# Mutating an antibody Fv against a Rop family protein

The target was a bacterial Rop family plasmid primer RNA-binding protein.

Target sequence: METEDTKAKLKKLNAQATGLKMDLHDLAEDLPTGWERIREVAEKTYQAYHDLDALRKQMAEADG

Starting Fv, numbered sequentially along each chain: VH: EVQLQQSGPDLVKPGASVKISCKTSGYDFTSSSIHWVKQSHGKSLEWIGGIRPGDGLTSYNQKFKDKATMTVDKSSSTGYMELRSLTSEDSAVYYCTRDDPELDDGLVLAYWGQGTLVTVSS VL: DIQMTQTTSSLSASLGDRVTITCSASQGIEFNLNWYQQKPDGTVKLLIYYTDDLHSGVPSRFSGSGSGTDYSLTISNLEPEDIATYYCQQSESYPWTFGGGTKLEIK

Folding the sequences together gives this model.
């Protein structure tokens, strides 16, 4: 069972994580161009997926 | 107001190349990516790829990697796509698009050019 | 590649009708689903992004819904300017892919 607020948050986190996934992919494909951004992009991507995983676990516990 | 103005239609022969331009205005050229989309007559849309004007990073649909080359000219706020080794299967309308800089995630084809018809004939 | 399927290629409706266009993905796309309108003259506009967010200037009679693999676009109170072809598109993974389109006609 999801609240409207929780669903809206999930959507936002999914979009943010996906955008960072694409940035990470593009950076990797064009290396060595952009190597200076590796640490920044990796940290942001990690945090986005960490937050997304935490929310999904919270939602699964509420259902179960 | 965001506008994308594409170059006019091209009638070209097989084996030749064509370069389509996409002049943009109404926002900072480097704040969002330019994408290109193909539509064969009466058919669905195919994403060709995207280019980031700020750093020139590209992503290509593997289907088009040997066909299309995307470039940008920051001084004129114009994106380009060159199609090479043209065949009749390349006859289509080609759109340039841009994401919405206010969304800041790059996942949405928010603004579209008017399309450029390319016709390949013998 | 993620395949996007719009099983209805053509749809006829009357002015004022409520119309629903469906779109399904070959795998979960986590709300990363956009809807576009292509007018007969070839003009393409973004209608809805991230499943159900209306782009600026889009009339509120357009709405979106869905999750996982199954998504839909609803047009309430159909108007003449809504005659167009509607495409869904996923941005979950490269290559970004579109559905085959649903052409909406007035009967």
């Amino acid at each position: 069972m999801e609240t409207e607020d929780t669903k809206a948050k999930l959507k936002k986190l999914n979009a943010q994580a996906t955008g960072l996934k694409m940035d990470l992919h593009d950076l990797a494909e064009d290396l060595p161009t952009g190597w200076e951004r590796i640490r920044e992009v990796a940290e942001k991507t990690y945090q986005a997926y960490h937050d997304l995983d935490a929310l999904r676990k919270q939602m699964a516990e509420a259902d179960g | 107001e965001v506008q994308l103005q594409q170059s006019g239609p091209d009638l070209v022969k097989p084996g030749a190349s064509v370069k389509i331009s996409c002049k943009t205005s109404g926002y900072d050229f480097t704040s969002s990516s330019i994408h290109w989309v193909k539509q064969s007559h009466g058919k669905s849309l195919e994403w060709i790829g995207g280019i980031r004007p700020g750093d020139g990073l590209t992503s290509y649909n593997q289907k088009f990697k040997d066909k299309a080359t995307m470039t940008v000219d920051k001084s004129s706020s114009t994106g380009y796509m060159e199609l090479r080794s043209l065949t009749s299967e390349d006859s289509a309308v080609y759109y340039c698009t841009r994401d919405d800089p206010e969304l800041d995630d790059g996942l949405v084809l928010a603004y579209w050019g008017q399309g450029t018809l390319v016709t390949v004939s013998s | 590649d993620i395949q996007m399927t719009q099983t209805t290629s053509s749809l006829s409706a009357s002015l004022g009708d409520r119309v629903t266009i469906t779109c399904s993905a070959s795998q979960g796309i986590e709300f990363n689903l956009n809807w576009y309108q292509q007018k007969p003259d070839g003009t393409v506009k973004l209608l809805i992004y991230y499943t159900d967010d209306l782009h600026s200037g889009v009339p509120s009679r357009f709405s979106g819904s869905g999750s996982g693999t199954d998504y839909s676009l609803t047009i309430s109170n159909l108007e003449p300017e809504d005659i167009a072809t509607y495409y869904c598109q996923q941005s979950e993974s490269y290559p970004w892919t579109f559905g085959g389109g649903t052409k909406l006609e007035i009967k």

All structures were modelled, and effects on binding were predicted from them rather than measured.

## The VL loops along the target helix

The first mutant, VL Y94G, removed a CDR-L3 tyrosine that lay against target M22, H25 and D26 and hydrogen-bonded to D26. It was predicted to weaken binding, so the starting design was retained. The mutant could not be placed reliably on the target. Glycine offers neither a ring nor a hydroxyl, and it may also have loosened the loop.

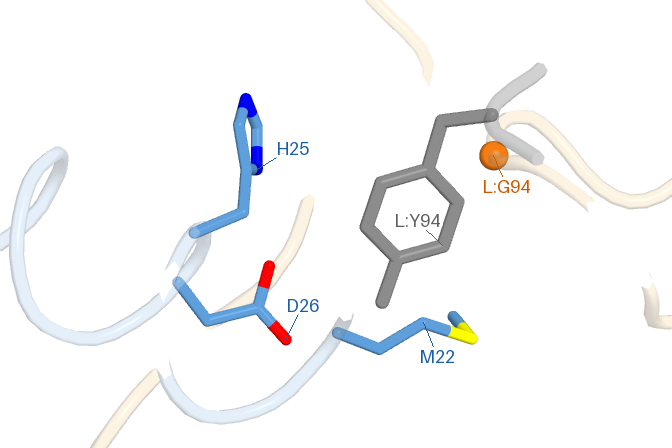
VL Y94G beside target M22, H25 and D26, with the old side chain in gray, the new residue in orange and the target in blue. Dashes in these pictures mark polar contacts in a single prediction; the text counts only contacts that most of the models share.

VL N32G took away a CDR-L1 asparagine that touched and hydrogen-bonded to target T18. Predicted affinity increased, making this the best design so far. The glycine made no lasting contact, but VL E30 gained a hydrogen bond to target N14, and VL F31 traded target L10 for N14 and A15. VL E92 lost its bonds to target K21. Burying a polar amide means stripping away its water, a cost the asparagine's hydrogen bond may not have repaid.

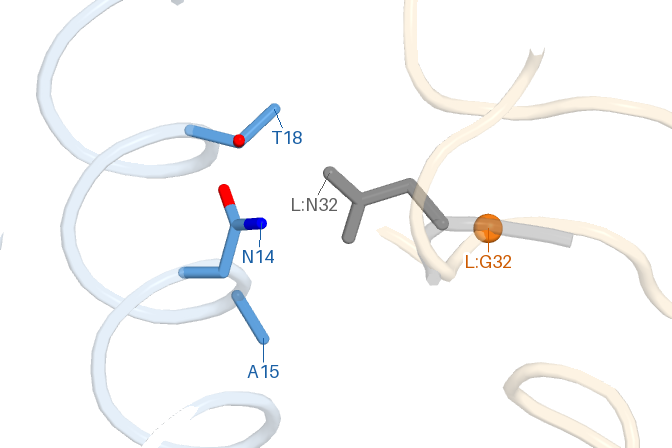
VL N32G with target N14, A15 and T18.

## CDR-H2 and CDR-L2, at opposite ends of the site

VH G56L + VL Y50T changed a glycine that grazed target D30 and a tyrosine that rested on target K11 and A15, with a backbone hydrogen bond to K11. The pair came out far behind in the prediction. The leucine found no stable partner, while the threonine kept only the backbone bond, and neighbouring contacts shifted. Losing the ring's packing was a plausible cause, though the two mutations were not separated.

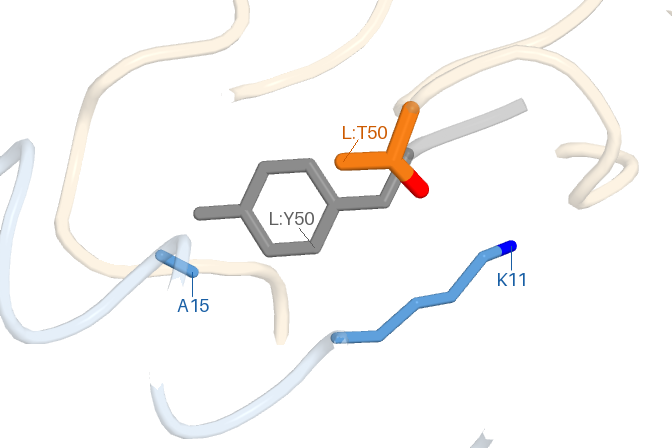
VL Y50T with target K11 and A15.

In VH D55L + VL H55E, the aspartate had formed a salt bridge with target R37, whereas the histidine had no consistent contact. The combination was predicted to stabilize the complex, and both mutations were carried forward. VH L55 leaned against target R37, and VL E55 remained unengaged. Arginine has a hydrocarbon stem as well as a charged tip, so it can accept a nonpolar partner, but this mutant alone could not assign the credit.

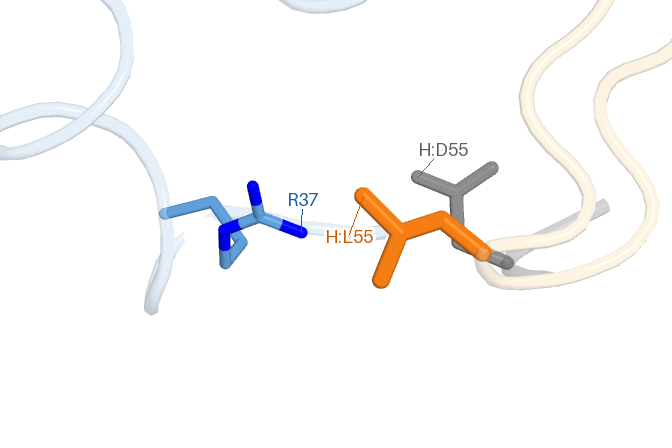
VH D55L with target R37.

## CDR-H3 and CDR-L1 around target A15

VH L107V + VL F31H altered two residues that shared a patch: the CDR-H3 leucine covered target A15, T18, G19 and M22, and the CDR-L1 phenylalanine met target N14, A15 and T18. Predicted affinity decreased sharply. No dependable bound arrangement emerged. Small residues such as alanine and glycine leave a shallow surface that valine may have been too short to reach, and the more polar histidine could also have contributed.

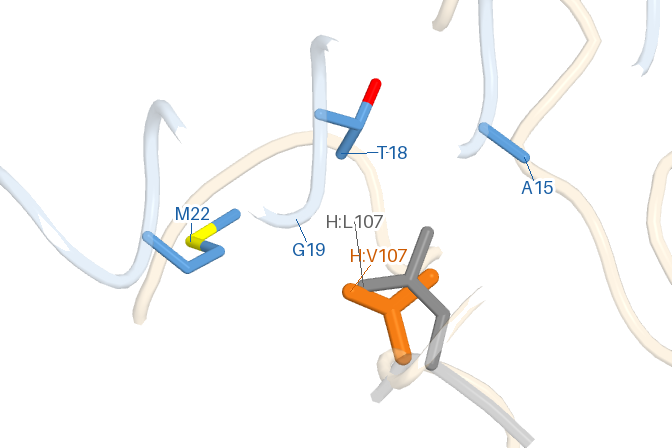
VH L107V with target A15, T18, G19 and M22.

VH D105M replaced a CDR-H3 aspartate that sat against target A15. This was predicted to be very harmful. The methionine left A15 and lay along target Q16, G19 and L20. Those contacts did not explain the loss, although the aspartate may have helped shape the loop. Touching more of a target need not mean fitting it better.

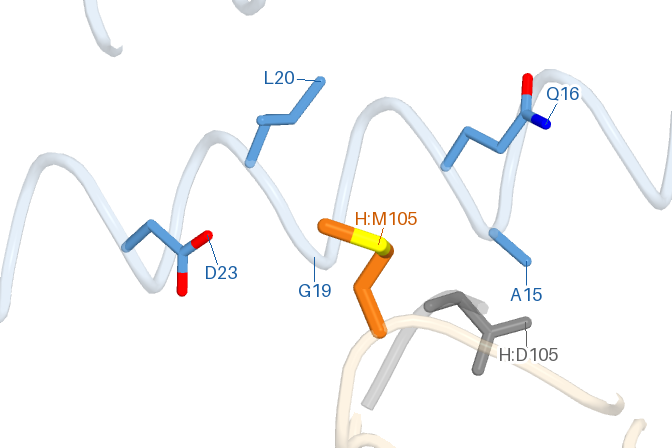
VH D105M with target A15, Q16, G19, L20 and D23.

VL F31R + VL D52F exchanged the ring beside target N14, A15 and T18 for arginine, and an aspartate salt-bridged to target K11 for phenylalanine. The mutant was predicted to destabilize the complex severely. Its position on the target was too uncertain to read contacts from. Adding a positive charge and removing a negative one near a target lysine was probably unfavorable, but either mutation could have dominated.

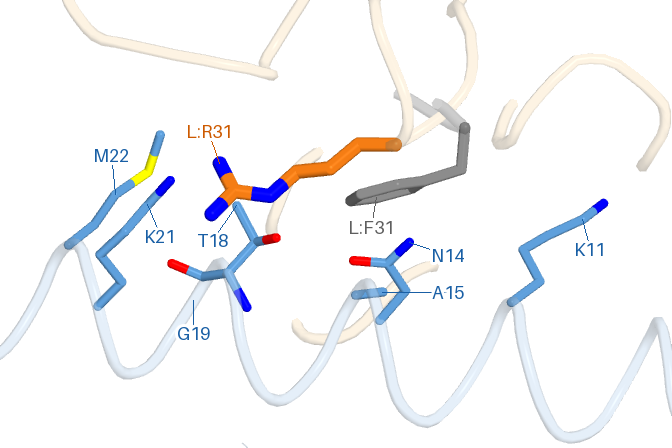
VL F31R laid onto the earlier design's pose, near target K11, N14, A15 and T18.

## The charged flanks of the site

VH L55D restored the original aspartate in place of the leucine resting on target R37, while leaving VL E55 in place. Relative to the best design so far, it was predicted to weaken binding greatly. The salt bridge to R37 returned, but VH R52 lost its bridge to target D26, VH L107 left target M22, and VL Y50 lost its backbone bond to target K11. This reversal isolated the value of the leucine, which perhaps let the rest of the interface seat better than the charge pair did.

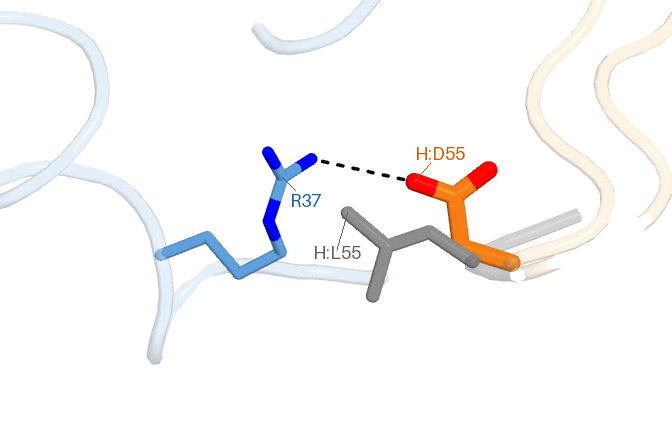
VH L55D with target R37.

VL E30N + VL Y50E changed a glutamate that hydrogen-bonded to target N14 and paired with target R56, along with the tyrosine over target K11 and A15. It came out behind in the prediction. The asparagine engaged N14 but made no salt bridge, and the new glutamate held K11 but not A15. Polar contacts gained by VH apparently did not offset the missing charge pair and reduced packing.

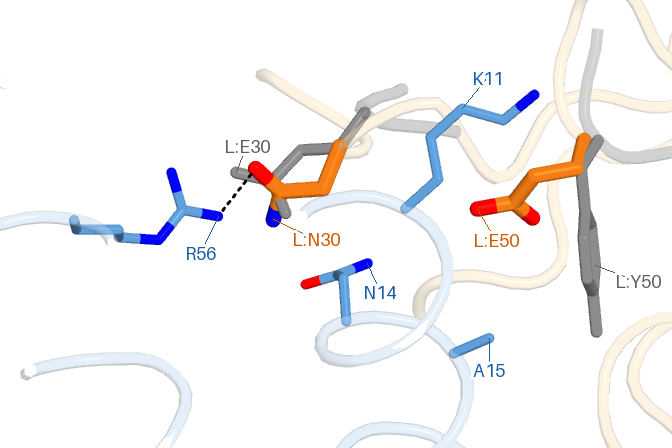
VL E30N + VL Y50E with target K11, N14, A15 and R56.

VH R52K substituted lysine for the CDR-H2 arginine that bridged target D23 and D26. The swap was predicted to be harmless but offered no clear gain, so arginine stayed. Lysine lay against D23 and kept that salt bridge while giving up D26. A positive charge reaching D23 seemed sufficient here.

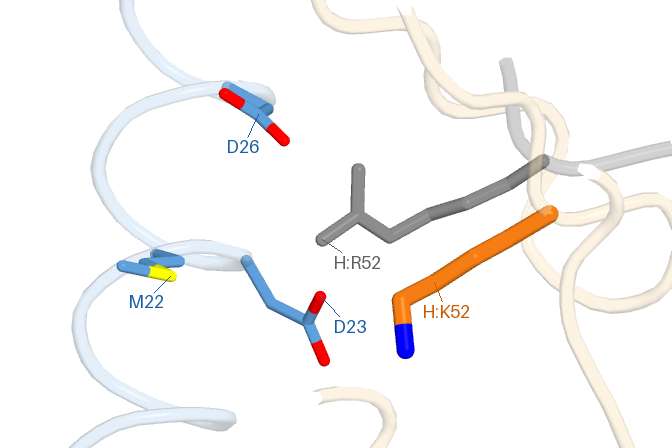
VH R52K with target M22, D23 and D26.

Farther along CDR-H2, VH L57Y enlarged a leucine that nestled against target L27 and D30. Predicted affinity decreased. Tyrosine retained both contacts and reached target G34, and hydrogen bonds appeared elsewhere, but VH L107 lost target M22 and VL lost bonds to target N14 and K11. The larger ring may have shifted the whole Fv, at a cost paid far from the mutation.

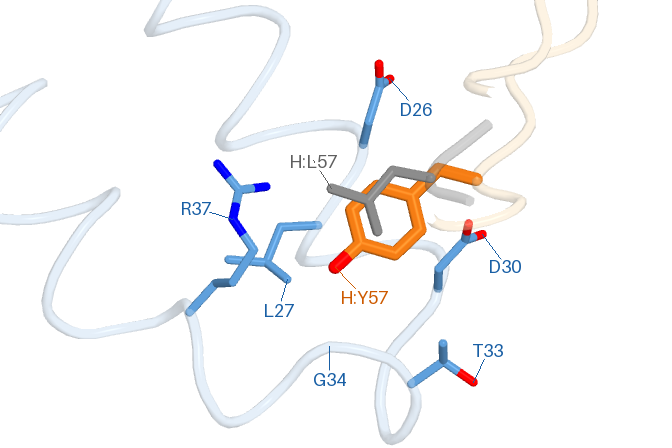
VH L57Y among target residues including L27, D30 and G34.

## The middle of the helix face

VH L107F put an aromatic ring where leucine had covered target A15, T18, G19 and M22. It was predicted to weaken binding markedly. Modelling gave no trustworthy placement, so the cause remained uncertain. A rigid ring may have been too bulky this close to the helix. Together with the earlier valine-containing mutant, the result suggested a need for leucine's particular shape.

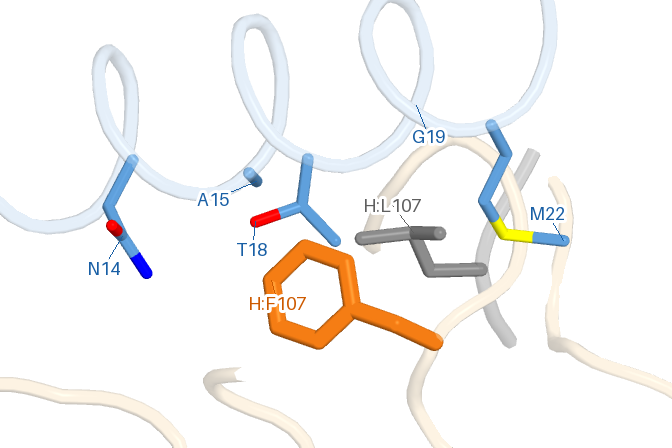
VH L107F with target N14, A15, T18, G19 and M22.

With VH R52V, the arginine paired with target D23 and D26 became a short, uncharged residue. This mutant fell far behind in the prediction. Valine made no persistent contact with the target. Since lysine had been tolerated, the likely requirement was a long, positively charged side chain that could reach the acidic patch.

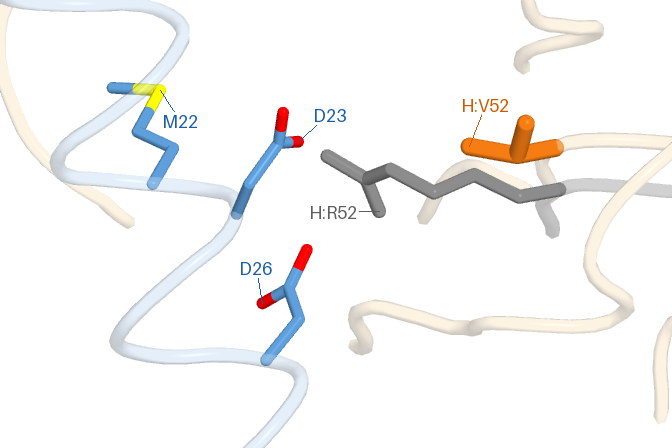
VH R52V with target M22, D23 and D26.

VL Y94W enlarged the ring that lay on target M22, H25 and D26 and hydrogen-bonded to D26. A large decrease in predicted affinity followed. Tryptophan reproduced those local contacts, yet VH L55 parted from target R37 and VH L57 from target L27 and D30. The bigger ring may have levered CDR-H2 away, which would explain why a seemingly conservative mutation cost so much.

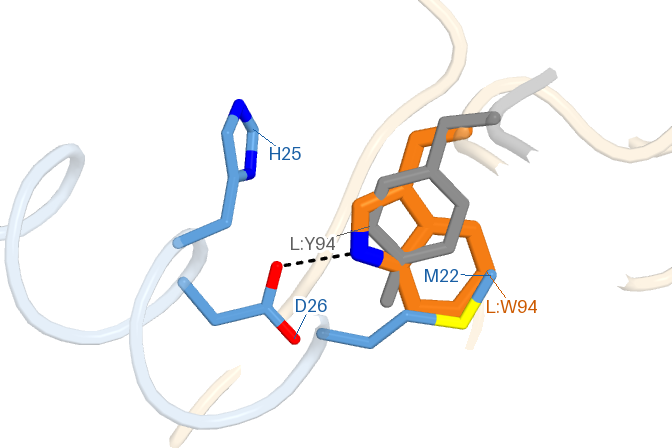
VL Y94W with target M22, H25 and D26.

## The CDR-H2 edge and the VL surface near target T18

VH L55I + VL E92F changed the leucine on target R37 and a CDR-L3 glutamate that only skimmed target T18, K21 and M22. Together they were predicted to be harmful. Isoleucine merely brushed target T33 and R37, and phenylalanine made a backbone hydrogen bond to K21. VL F31 and VL W96 lost packing, although VH gained some contacts. Either isoleucine's different branching or the added ring could have disturbed the fit.

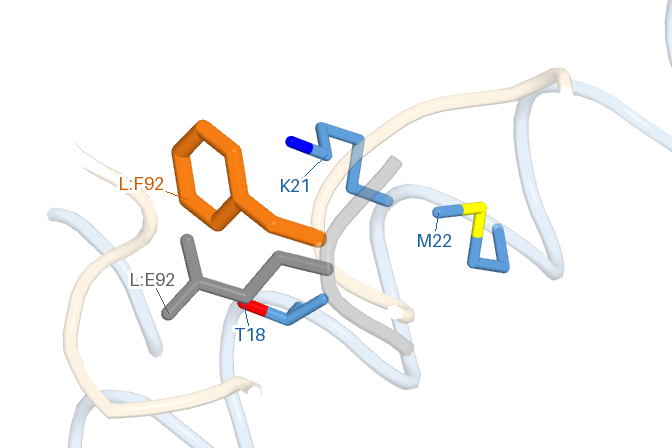
VL E92F with target T18, K21 and M22.

VH T58K replaced a threonine that made a backbone hydrogen bond to target D30. Predicted affinity was essentially unchanged, and the mutation was not kept. The bond disappeared, and lysine made only glancing contact with target D26. That bond therefore seemed dispensable, and placing a positive charge near acidic residues did not automatically create a salt bridge.

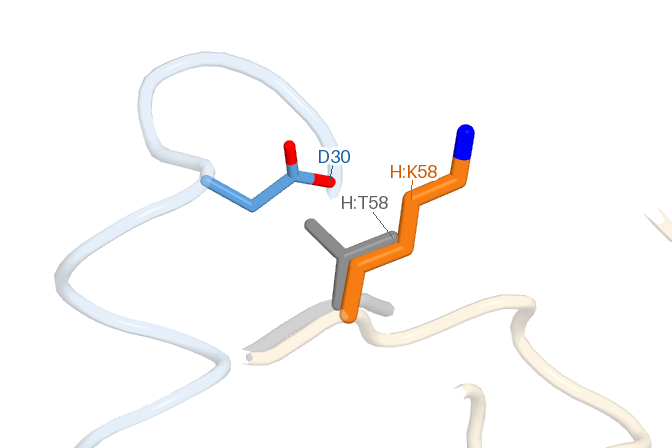
VH T58K with target D30.

VH L55F + VL F31Y made the leucine beside target R37 aromatic and added a hydroxyl to the ring on target N14, A15 and T18. The pair was predicted to destabilize the complex substantially. VH F55 still met R37, but VL Y31 lay on target K11 and N14, and VL E30 and VL Y50 lost hydrogen bonds. The hydroxyl may have displaced the ring, though the extra bulk in VH could also have mattered.

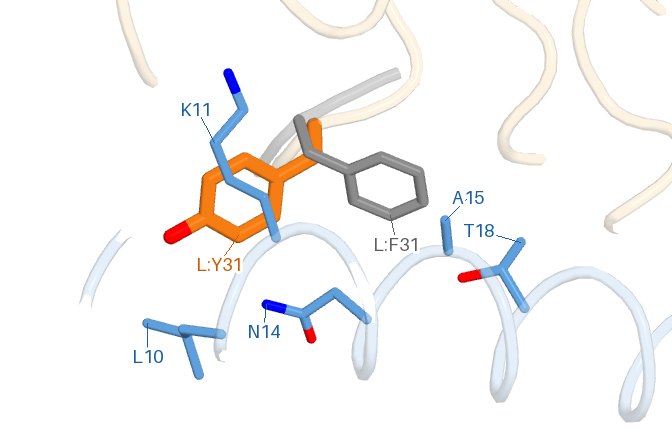
VL F31Y with target L10, K11, N14, A15 and T18.

VL G32L added a side chain at the glycine introduced earlier, which had no sustained contact with the target. It was predicted to strengthen binding and was kept. Leucine settled on target A15 and T18, and VH L57 gained target T33, while VH L107 lost target M22 and VL F31 lost target N14. The methyl groups of A15 and T18 probably favored a nonpolar neighbour. That would fit the whole series: removing the polar asparagine helped, and filling the space with leucine helped again.

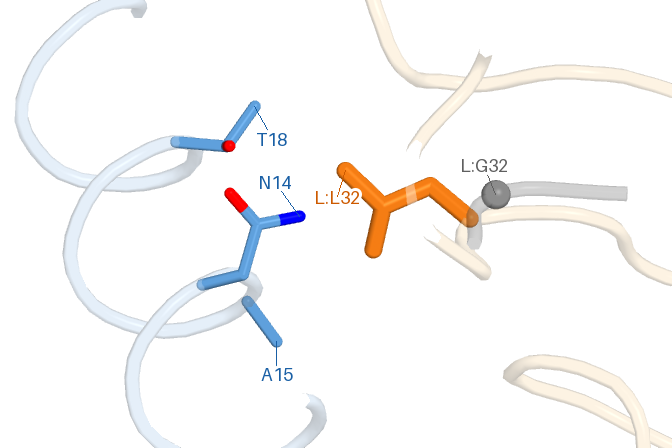
VL G32L with target N14, A15 and T18.

## The whole interface

The best design overall was that last mutant, which differed from the start by VH D55L + VL N32L + VL H55E. It came out far ahead of the starting Fv in the prediction, with a confidently modelled interface.

Final sequence: VH: EVQLQQSGPDLVKPGASVKISCKTSGYDFTSSSIHWVKQSHGKSLEWIGGIRPGLGLTSYNQKFKDKATMTVDKSSSTGYMELRSLTSEDSAVYYCTRDDPELDDGLVLAYWGQGTLVTVSS VL: DIQMTQTTSSLSASLGDRVTITCSASQGIEFLLNWYQQKPDGTVKLLIYYTDDLESGVPSRFSGSGSGTDYSLTISNLEPEDIATYYCQQSESYPWTFGGGTKLEIK

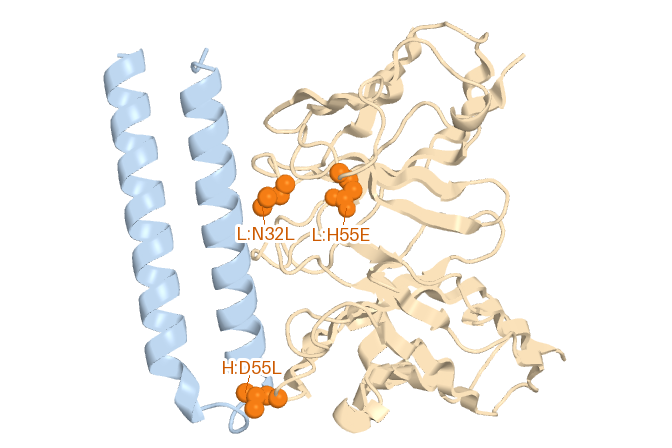
The final complex, with the target in pale blue, the binder in pale orange and side chains that differ from the start as orange spheres.

At the centre of this site, the predictions favored closely fitted nonpolar side chains: VH L107 over target A15, T18 and G19, and VL L32 beside it on A15 and T18. They also favored tyrosine at VL 94, against target M22, H25 and D26, and leucine at VH 57, against target L27, D30 and T33. Leucine was preferred to aspartate at VH 55, although its contact with target R37 was not among those of the final model. VL F31 and VL Y50 seemed worth keeping, but were changed only in double mutants. VL E55 had no demonstrated benefit of its own.

Around that centre, the favored design matched the target's charges. VH 52 called for arginine or lysine facing the acidic patch at target D23 and D26. On the basic side, VL D52 and VL D53 paired with target K11, VL E30 with target R56, and VL E92 with target K21, though none was tested alone.

The predictions argued against removing the charge at VH 52, replacing VH D105 with methionine, stripping the ring from VL 94, or leaving asparagine at VL 32. They also disfavored larger aromatics at VH 57, VH 107 and VL 94. The preferred side chains were those that suited their own patch while leaving the other loops well seated.